Reading a minibinder's interface with a bacterial four-helix bundle

The target is a bacterial four-helix bundle protein: MVWQKAHQFVLLVYRLTKMFPREEIYGLTVQFRRAAVSVAANIAEGFRKRGRADKLRFLNISQGSAEECRYYLILAKDLGYQTDPMAVALLDEVGRLLVAYAKGIARSTA

The starting design is an 88-residue minibinder: SILSSQVFLEIVLLLKQLVHAVNNAGDVSPEYVDDVVDEIRDLTREYASISDDPVWVELLFERAEFYKELYEENAREAAEEAASGGGQ

Predicted complex (target, then binder):
């Protein structure tokens, strides 16, 4: 569930950043896309890990990447770039799912 | 706004420090972590007062509290391992 939503968010970020000015190709566009991919990639990495501590380490990185993405959406709006309310809504959902997933992993001690 | 984006970025950077402390709990003092968490709380309250982003305000508070607790657990385990002879 959370990975599928994160993947959908990645696709939306790629679409959104195509609309950014060309001068951002090596700036905000590349940074935003990298952070978005990191959200999904670190969820998948956490699934692969076997230990509670290792799983939480990768989910922590994923949450940090989601926070970066939230900042990039704020920055894009401040710069007057075209943004999409669906990107904000989907990132909100991913953020909530990550918190729930991390809490579930933390409680899985038996 | 420029002010709300600046405050949000500061929170993100402090959360990176908290993540580092969680992953390195044996090497990071609890006083430092308490200071980082308190600063995140203060900035998150500031962000709430200058923005309309209730979802991320909630998520940032939850992140700080959850990972403070995780740091404390990891620090205790690291101290126990050091006391039992170390060399992991």

The site is helical. Binder helix 1 lies along target E67, E68, Y71, I74 and D78, while helix 3 crosses target D92, G95 and V99 and reaches N60 and R52. All structures here are models, and every verdict on binding is computed from them rather than measured. Each step changes the best binder so far, called the reference.

Step 1 combines I2→R, V55→Q and W56→E. On the target, I2 grazes D78, V55 rests on D92 and R96, and W56 lies against A66, E67, R70, L91 and G95 while hydrogen bonding to D92. Were the binder to take on these changes, the predicted result would be a large loss of binding. No reliable pose emerges. Replacing a broad ring with a carboxylate near two target acids is a plausible contributor.

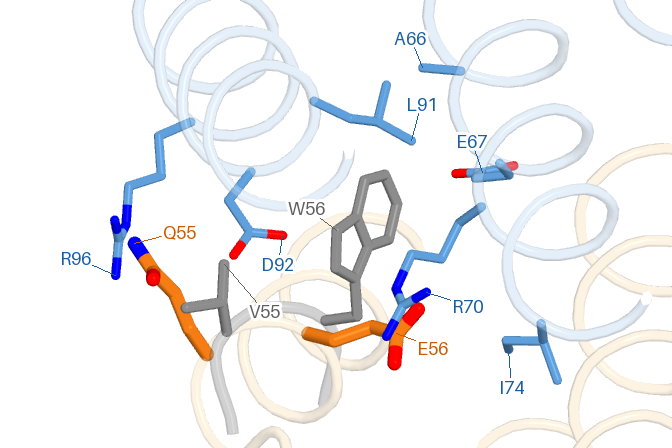
W56→E and V55→Q overlaid on the earlier pose near target R70, D92 and R96, with old side chains gray, new ones orange and target residues blue. The close-ups each come from a single predicted structure, whose polar contacts are dashed; some don't hold up in repeat predictions, and the text doesn't count them.

Step 2 makes F8→V, A75→V and A83→D. F8 touches target R70, Y71 and I74; neither alanine has a lasting contact. The mutations severely compromise predicted affinity. V8 keeps Y71 and I74 but misses R70, suggesting that the ring's reach matters.

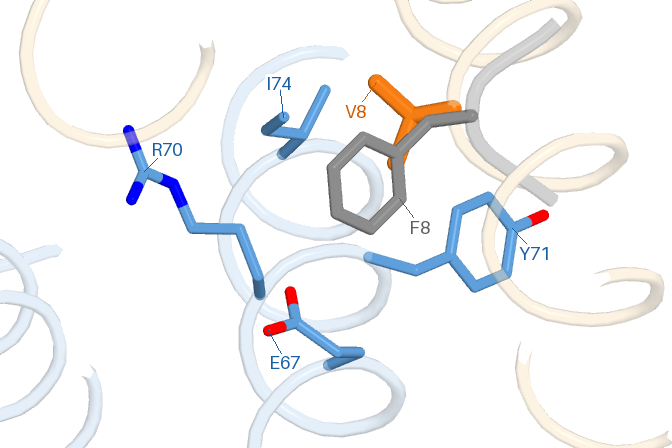
F8→V beside target R70, Y71 and I74.

Step 3 tries F8→H, L59→K and E62→D. F8 sits as before, L59 covers target G95, R96 and V99, and E62 brushes target V99 and K103. This variant's modelled binding is far weaker than the reference's. It cannot be placed with confidence, perhaps because two hydrophobic contacts turn polar together.

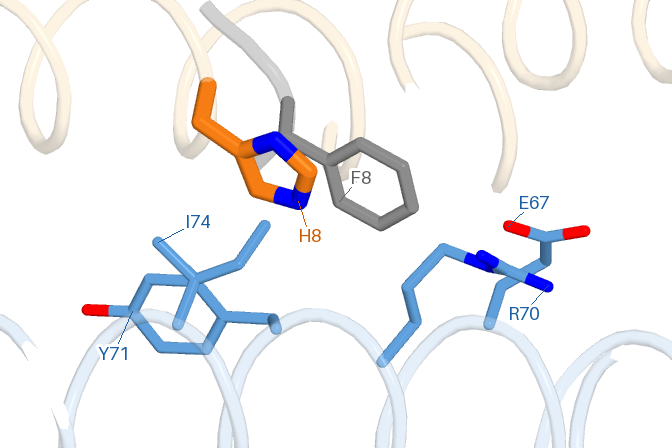
F8→H beside target R70, Y71 and I74.

Step 4 brings V12→N, W56→R and E73→Y. V12 touches target E67, W56 fills the patch beside target R70, and E73 pairs with target R52. According to the prediction, these changes make the binder much worse at holding the target. No dependable pose remains, so repulsion between the new arginine and R70 is only a guess.

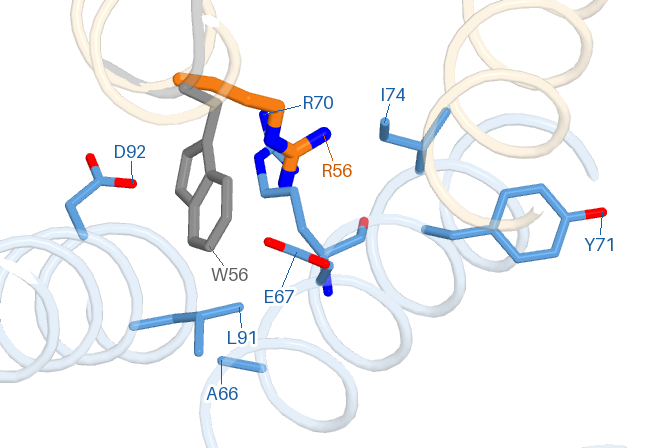
W56→R overlaid on the earlier pose near target E67, R70 and D92.

Step 5 is S4→P, at the start of helix 1, where serine has no stable target contact. With proline in place, the binder is predicted to outperform the reference, and P4 is carried forward. It only skims target I74 and D78, but binder L3 now meets D78, and binder S5 meets target Y71 and L75. Proline restricts the backbone and is often tolerated in a helix's first turn, so it may position its neighbours.

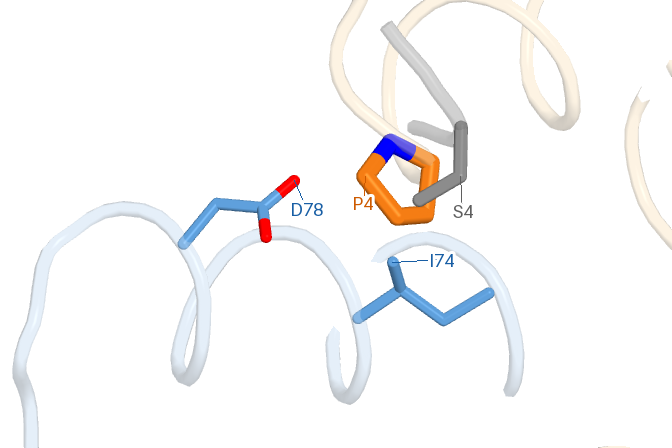
S4→P near target I74 and D78.

Step 6 is D53→W. This loop aspartate forms a salt bridge with target R70, close to the like charge of target D92. According to the prediction, the variant binds far worse than the reference. There is no trustworthy pose; added bulk and the lost bridge could both matter.

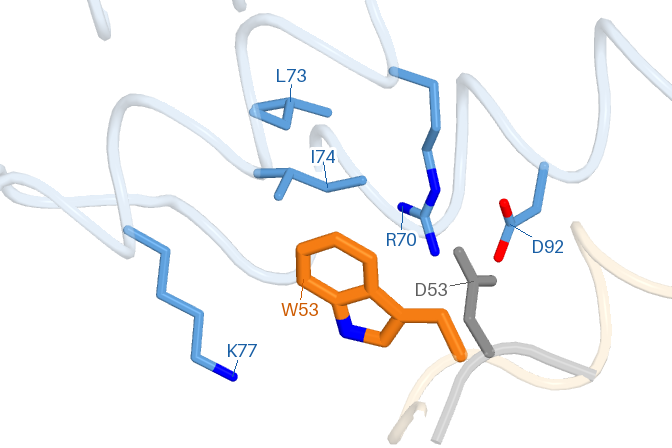
D53→W near target R70, I74, K77 and D92.

Step 7 replaces the same partner of target R70 through D53→L. Were the binder to adopt leucine, a large loss of binding would be expected. Placement is again uncertain. Relieving repulsion from target D92 apparently cannot repay the loss of aspartate's fit against R70.

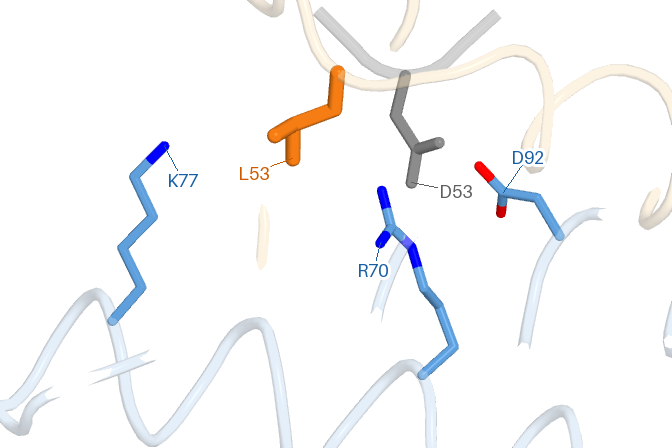
D53→L near target R70, K77 and D92.

Step 8 is L59→W, where leucine covers target G95, R96 and V99. The mutation sharply compromises computed affinity. Tryptophan touches target R70, G95 and V99 and hydrogen bonds to E67, but binder V55 loses target R96 and binder W56 loses target A66. The larger ring probably disturbs its neighbours: new contacts need not mean a better fit.

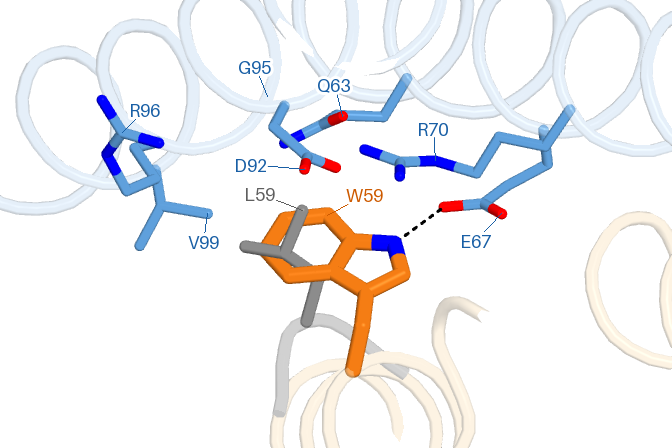
L59→W among target E67, R70, G95, R96 and V99.

Step 9 joins L3→P, V19→T and W56→F. L3 touches target D78, V19 touches target N60, and W56 spans its patch from A66 to G95. Predicted binding is much weaker than the reference's. T19 adds a hydrogen bond to N60, but P3 loses contact, binder S5 loses packing, and F56 keeps only target E67 and R70. Phenylalanine lacks tryptophan's breadth and its donor for target D92, which may explain part of the loss.

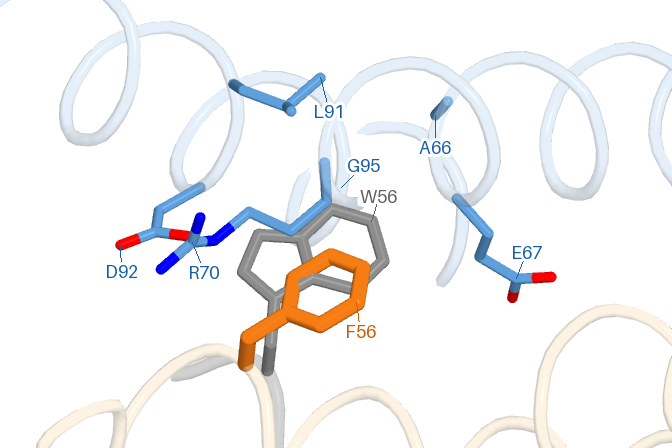
W56→F among target E67, R70, L91 and D92.

Step 10 makes V19→E, E62→M and F66→R. V19 meets target N60, E62 bridges to target K103, and F66 rests on target A102 and A106. The prediction is that these changes make the binder better at holding the target, and all are carried forward. E19 hydrogen bonds to N60, M62 lies on target V99, and R66 just reaches target L56. The new contacts may outweigh those surrendered, though no single change can take the credit.

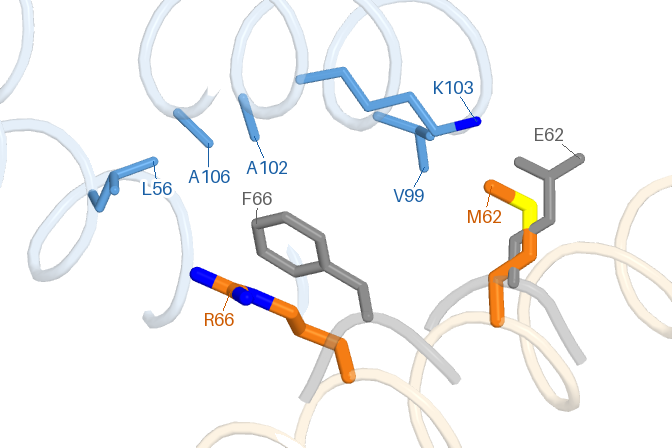
F66→R and E62→M near target L56, V99, K103 and A106.

Step 11 tries W56→Y, R63→Q and R66→V. W56 bonds to target D92 and R66 grazes target L56. R63 hydrogen bonds to target N60, lies along Q63 and forms a salt bridge with E67. With these changes, the binder is expected to underperform the reference badly. No convincing pose is found, plausibly because two central anchors change at once.

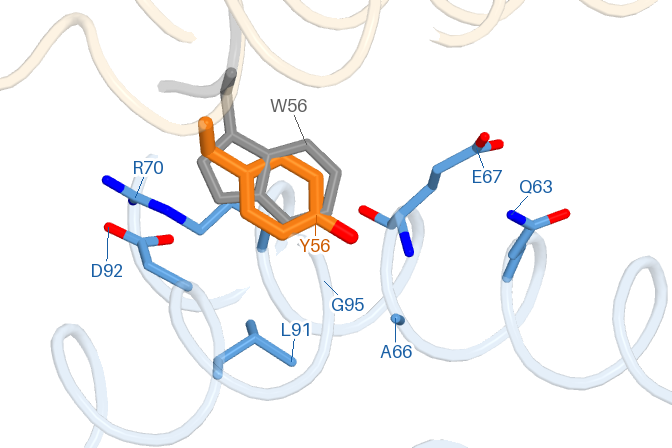
W56→Y among target E67, R70, L91 and D92.

Step 12 combines L9→I, L15→F and M62→F. L9 touches target Y71, L15 brushes target E67, and M62 meets target V99. The variant is predicted to bind far worse than the reference. Yet those partners remain, and F62 adds target K103, so the contacts do not explain the result.

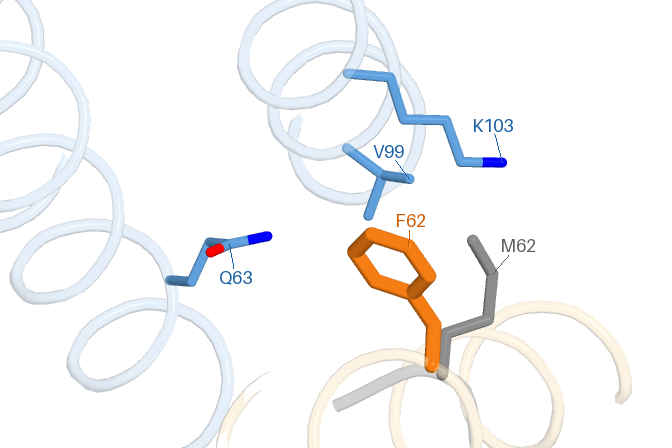
M62→F near target Q63, V99 and K103.

Step 13 changes only the leucine against target Y71, with L9→V. Were the binder to take valine here, the modelled result would be a steep loss of binding. The pose is unresolved. Valine, like the isoleucine of step 12, branches near the backbone, so leucine's shape or greater helix preference may matter.

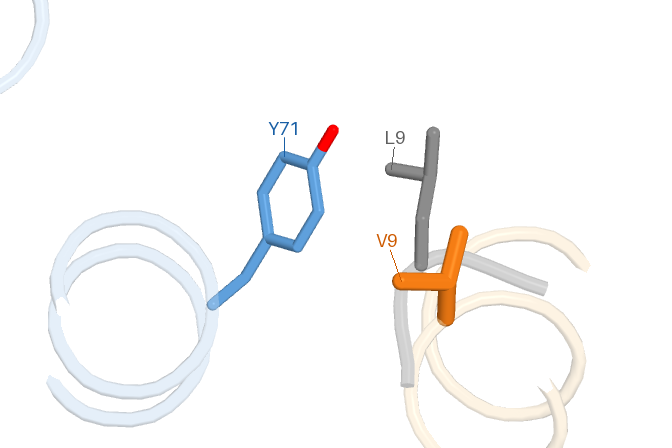
L9→V beside target Y71.

Step 14 is D53→E, lengthening the acid that pairs with target R70. The mutation greatly compromises predicted affinity. E53 keeps the bridge, but binder S5 and V12 lose packing on target D78 and E67, and binder K16 loses its bridge to target E68. Charge alone seems insufficient; the extra length may shift helix 1 against the target.

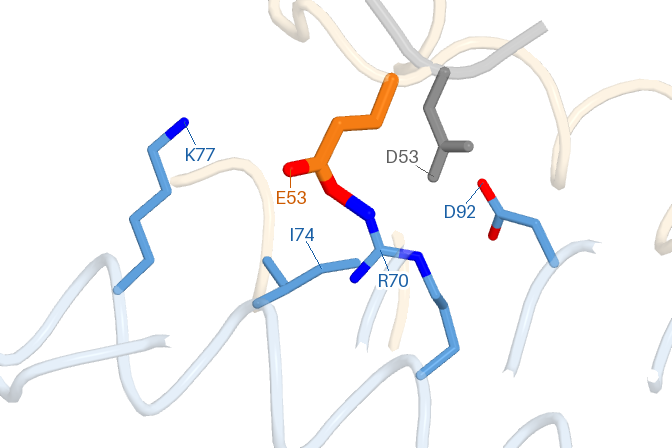
D53→E near target R70, K77 and D92.

Step 15 brings S5→E, L9→M and R63→H. S5 hydrogen bonds to target D78, L9 touches target Y71, and R63 links target N60, Q63 and E67. This variant's computed binding is far weaker than the reference's. Without a credible pose, an acid facing D78 and the loss of arginine's charge are both suspects.

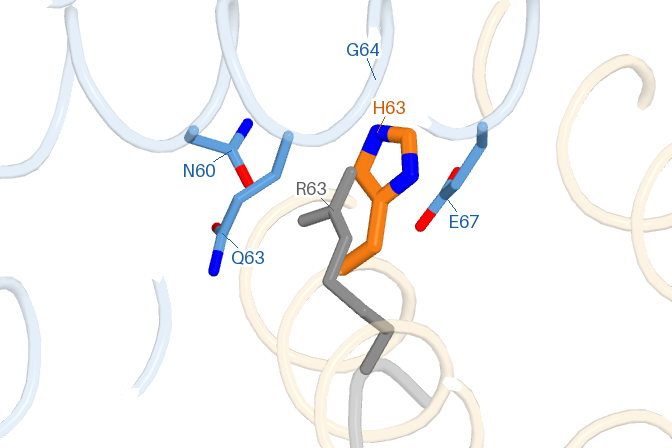
R63→H near target N60, Q63 and E67.

Step 16 alters that same link to target N60, Q63 and E67 alone, with R63→P. According to the prediction, proline makes the binder much worse at holding the target. The model settles on no clear pose. Proline cannot make the salt bridge and, unlike P4, sits within a helix it probably distorts.

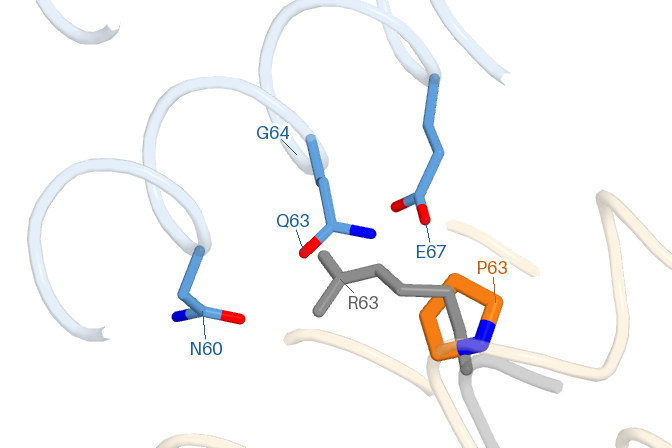
R63→P overlaid on the earlier pose near target N60, Q63 and E67.

Step 17 makes M62→E, R66→F and Y67→L. M62 touches target V99, R66 skims target L56, and Y67 lies against target N60 and hydrogen bonds to it. With these in place, the binder is predicted to outperform the reference, and replaces it. The restored E62 bridges to target K103, and F66 covers target A102, K103 and A106. L67 scarcely reaches N60, while binder E19 trades its bond to N60 for packing and binder R63 bonds to N60's backbone. Either region could supply the gain.

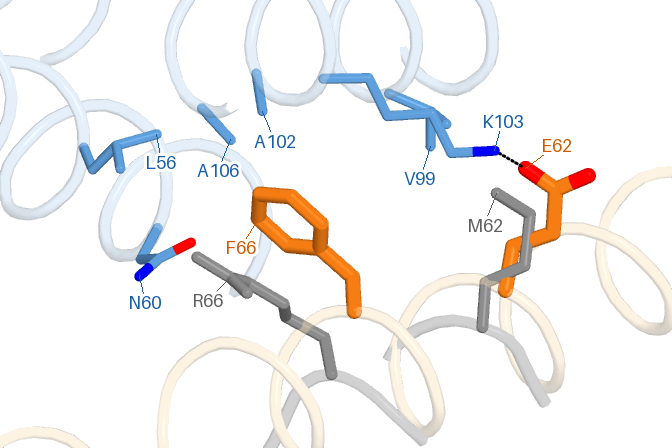
R66→F and M62→E near target V99, A102, K103 and A106.

Step 18 tries L3→K, R63→S and E73→Q. L3 touches target D78, while R63 and E73 form salt bridges with target E67 and R52. According to the prediction, the variant binds worse than the reference. K3 still meets D78, S63 hydrogen bonds to E67, and Q73 only brushes R52. Losing both bridges is the likely cost.

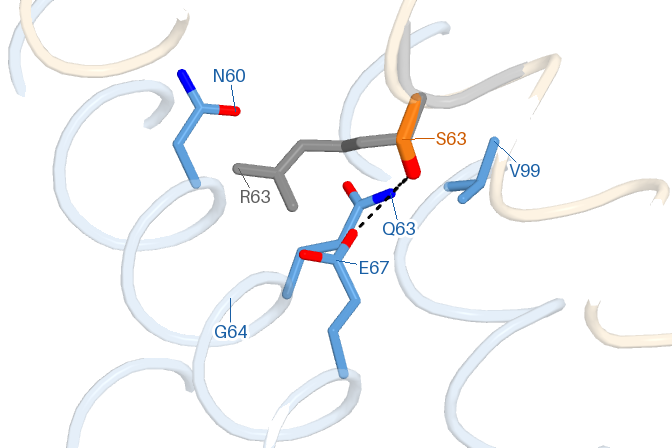
R63→S near target N60, Q63 and E67.

Step 19 combines V55→N, W56→V and L59→H, whose original side chains together cover the patch around target R70, D92, G95 and R96. Were the binder to accept them, a large loss of binding would be expected. N55 grazes D92, V56 keeps only R70, and H59 only R96, suggesting that the hydrophobic cluster no longer fills this surface.

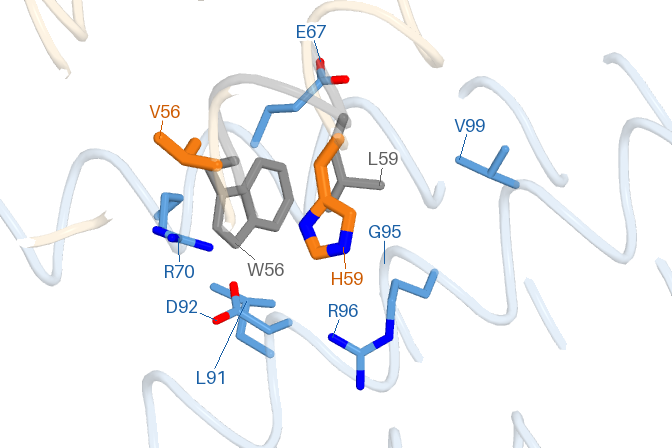
W56→V and L59→H among target R70, D92, G95 and R96.

The best design overall is the reference from step 17: SILPSQVFLEIVLLLKQLEHAVNNAGDVSPEYVDDVVDEIRDLTREYASISDDPVWVELLFERAEFLKELYEENAREAAEEAASGGGQ

It differs from the start by S4→P, V19→E and Y67→L, and is predicted to bind far better, with a confidently modelled interface.

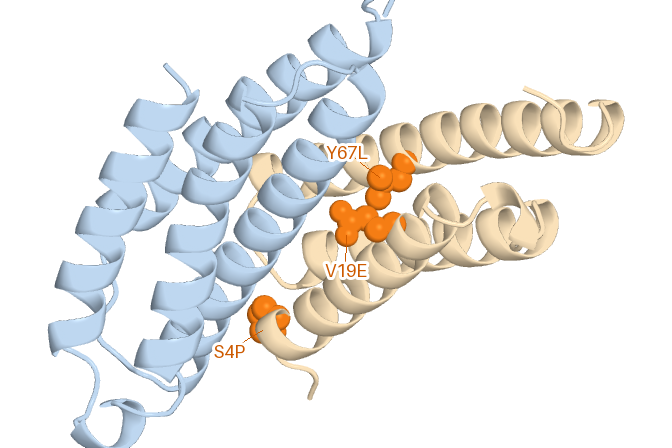
The final complex, with the target pale blue, the binder pale orange and side chains that differ from the start as orange spheres.

The predictions favor a binder with hydrophobic side chains of particular shapes: F8 and L9 against target Y71, and V55, W56 and L59 around target D92, G95 and R96. Around these they favor complementary charges, with short D53 facing target R70, R63 facing target E67, and probably E73 facing target R52. Proline suits binder position 4, while E19 and L67 near target N60 are supported as a combination, alongside E62 and F66 at target K103. They disfavor lengthening or neutralizing binder D53, valine at 9, tryptophan at 59 and proline at 63. Every variant replacing binder F8 or W56 also fares far worse in the predictions, although always in company with other changes.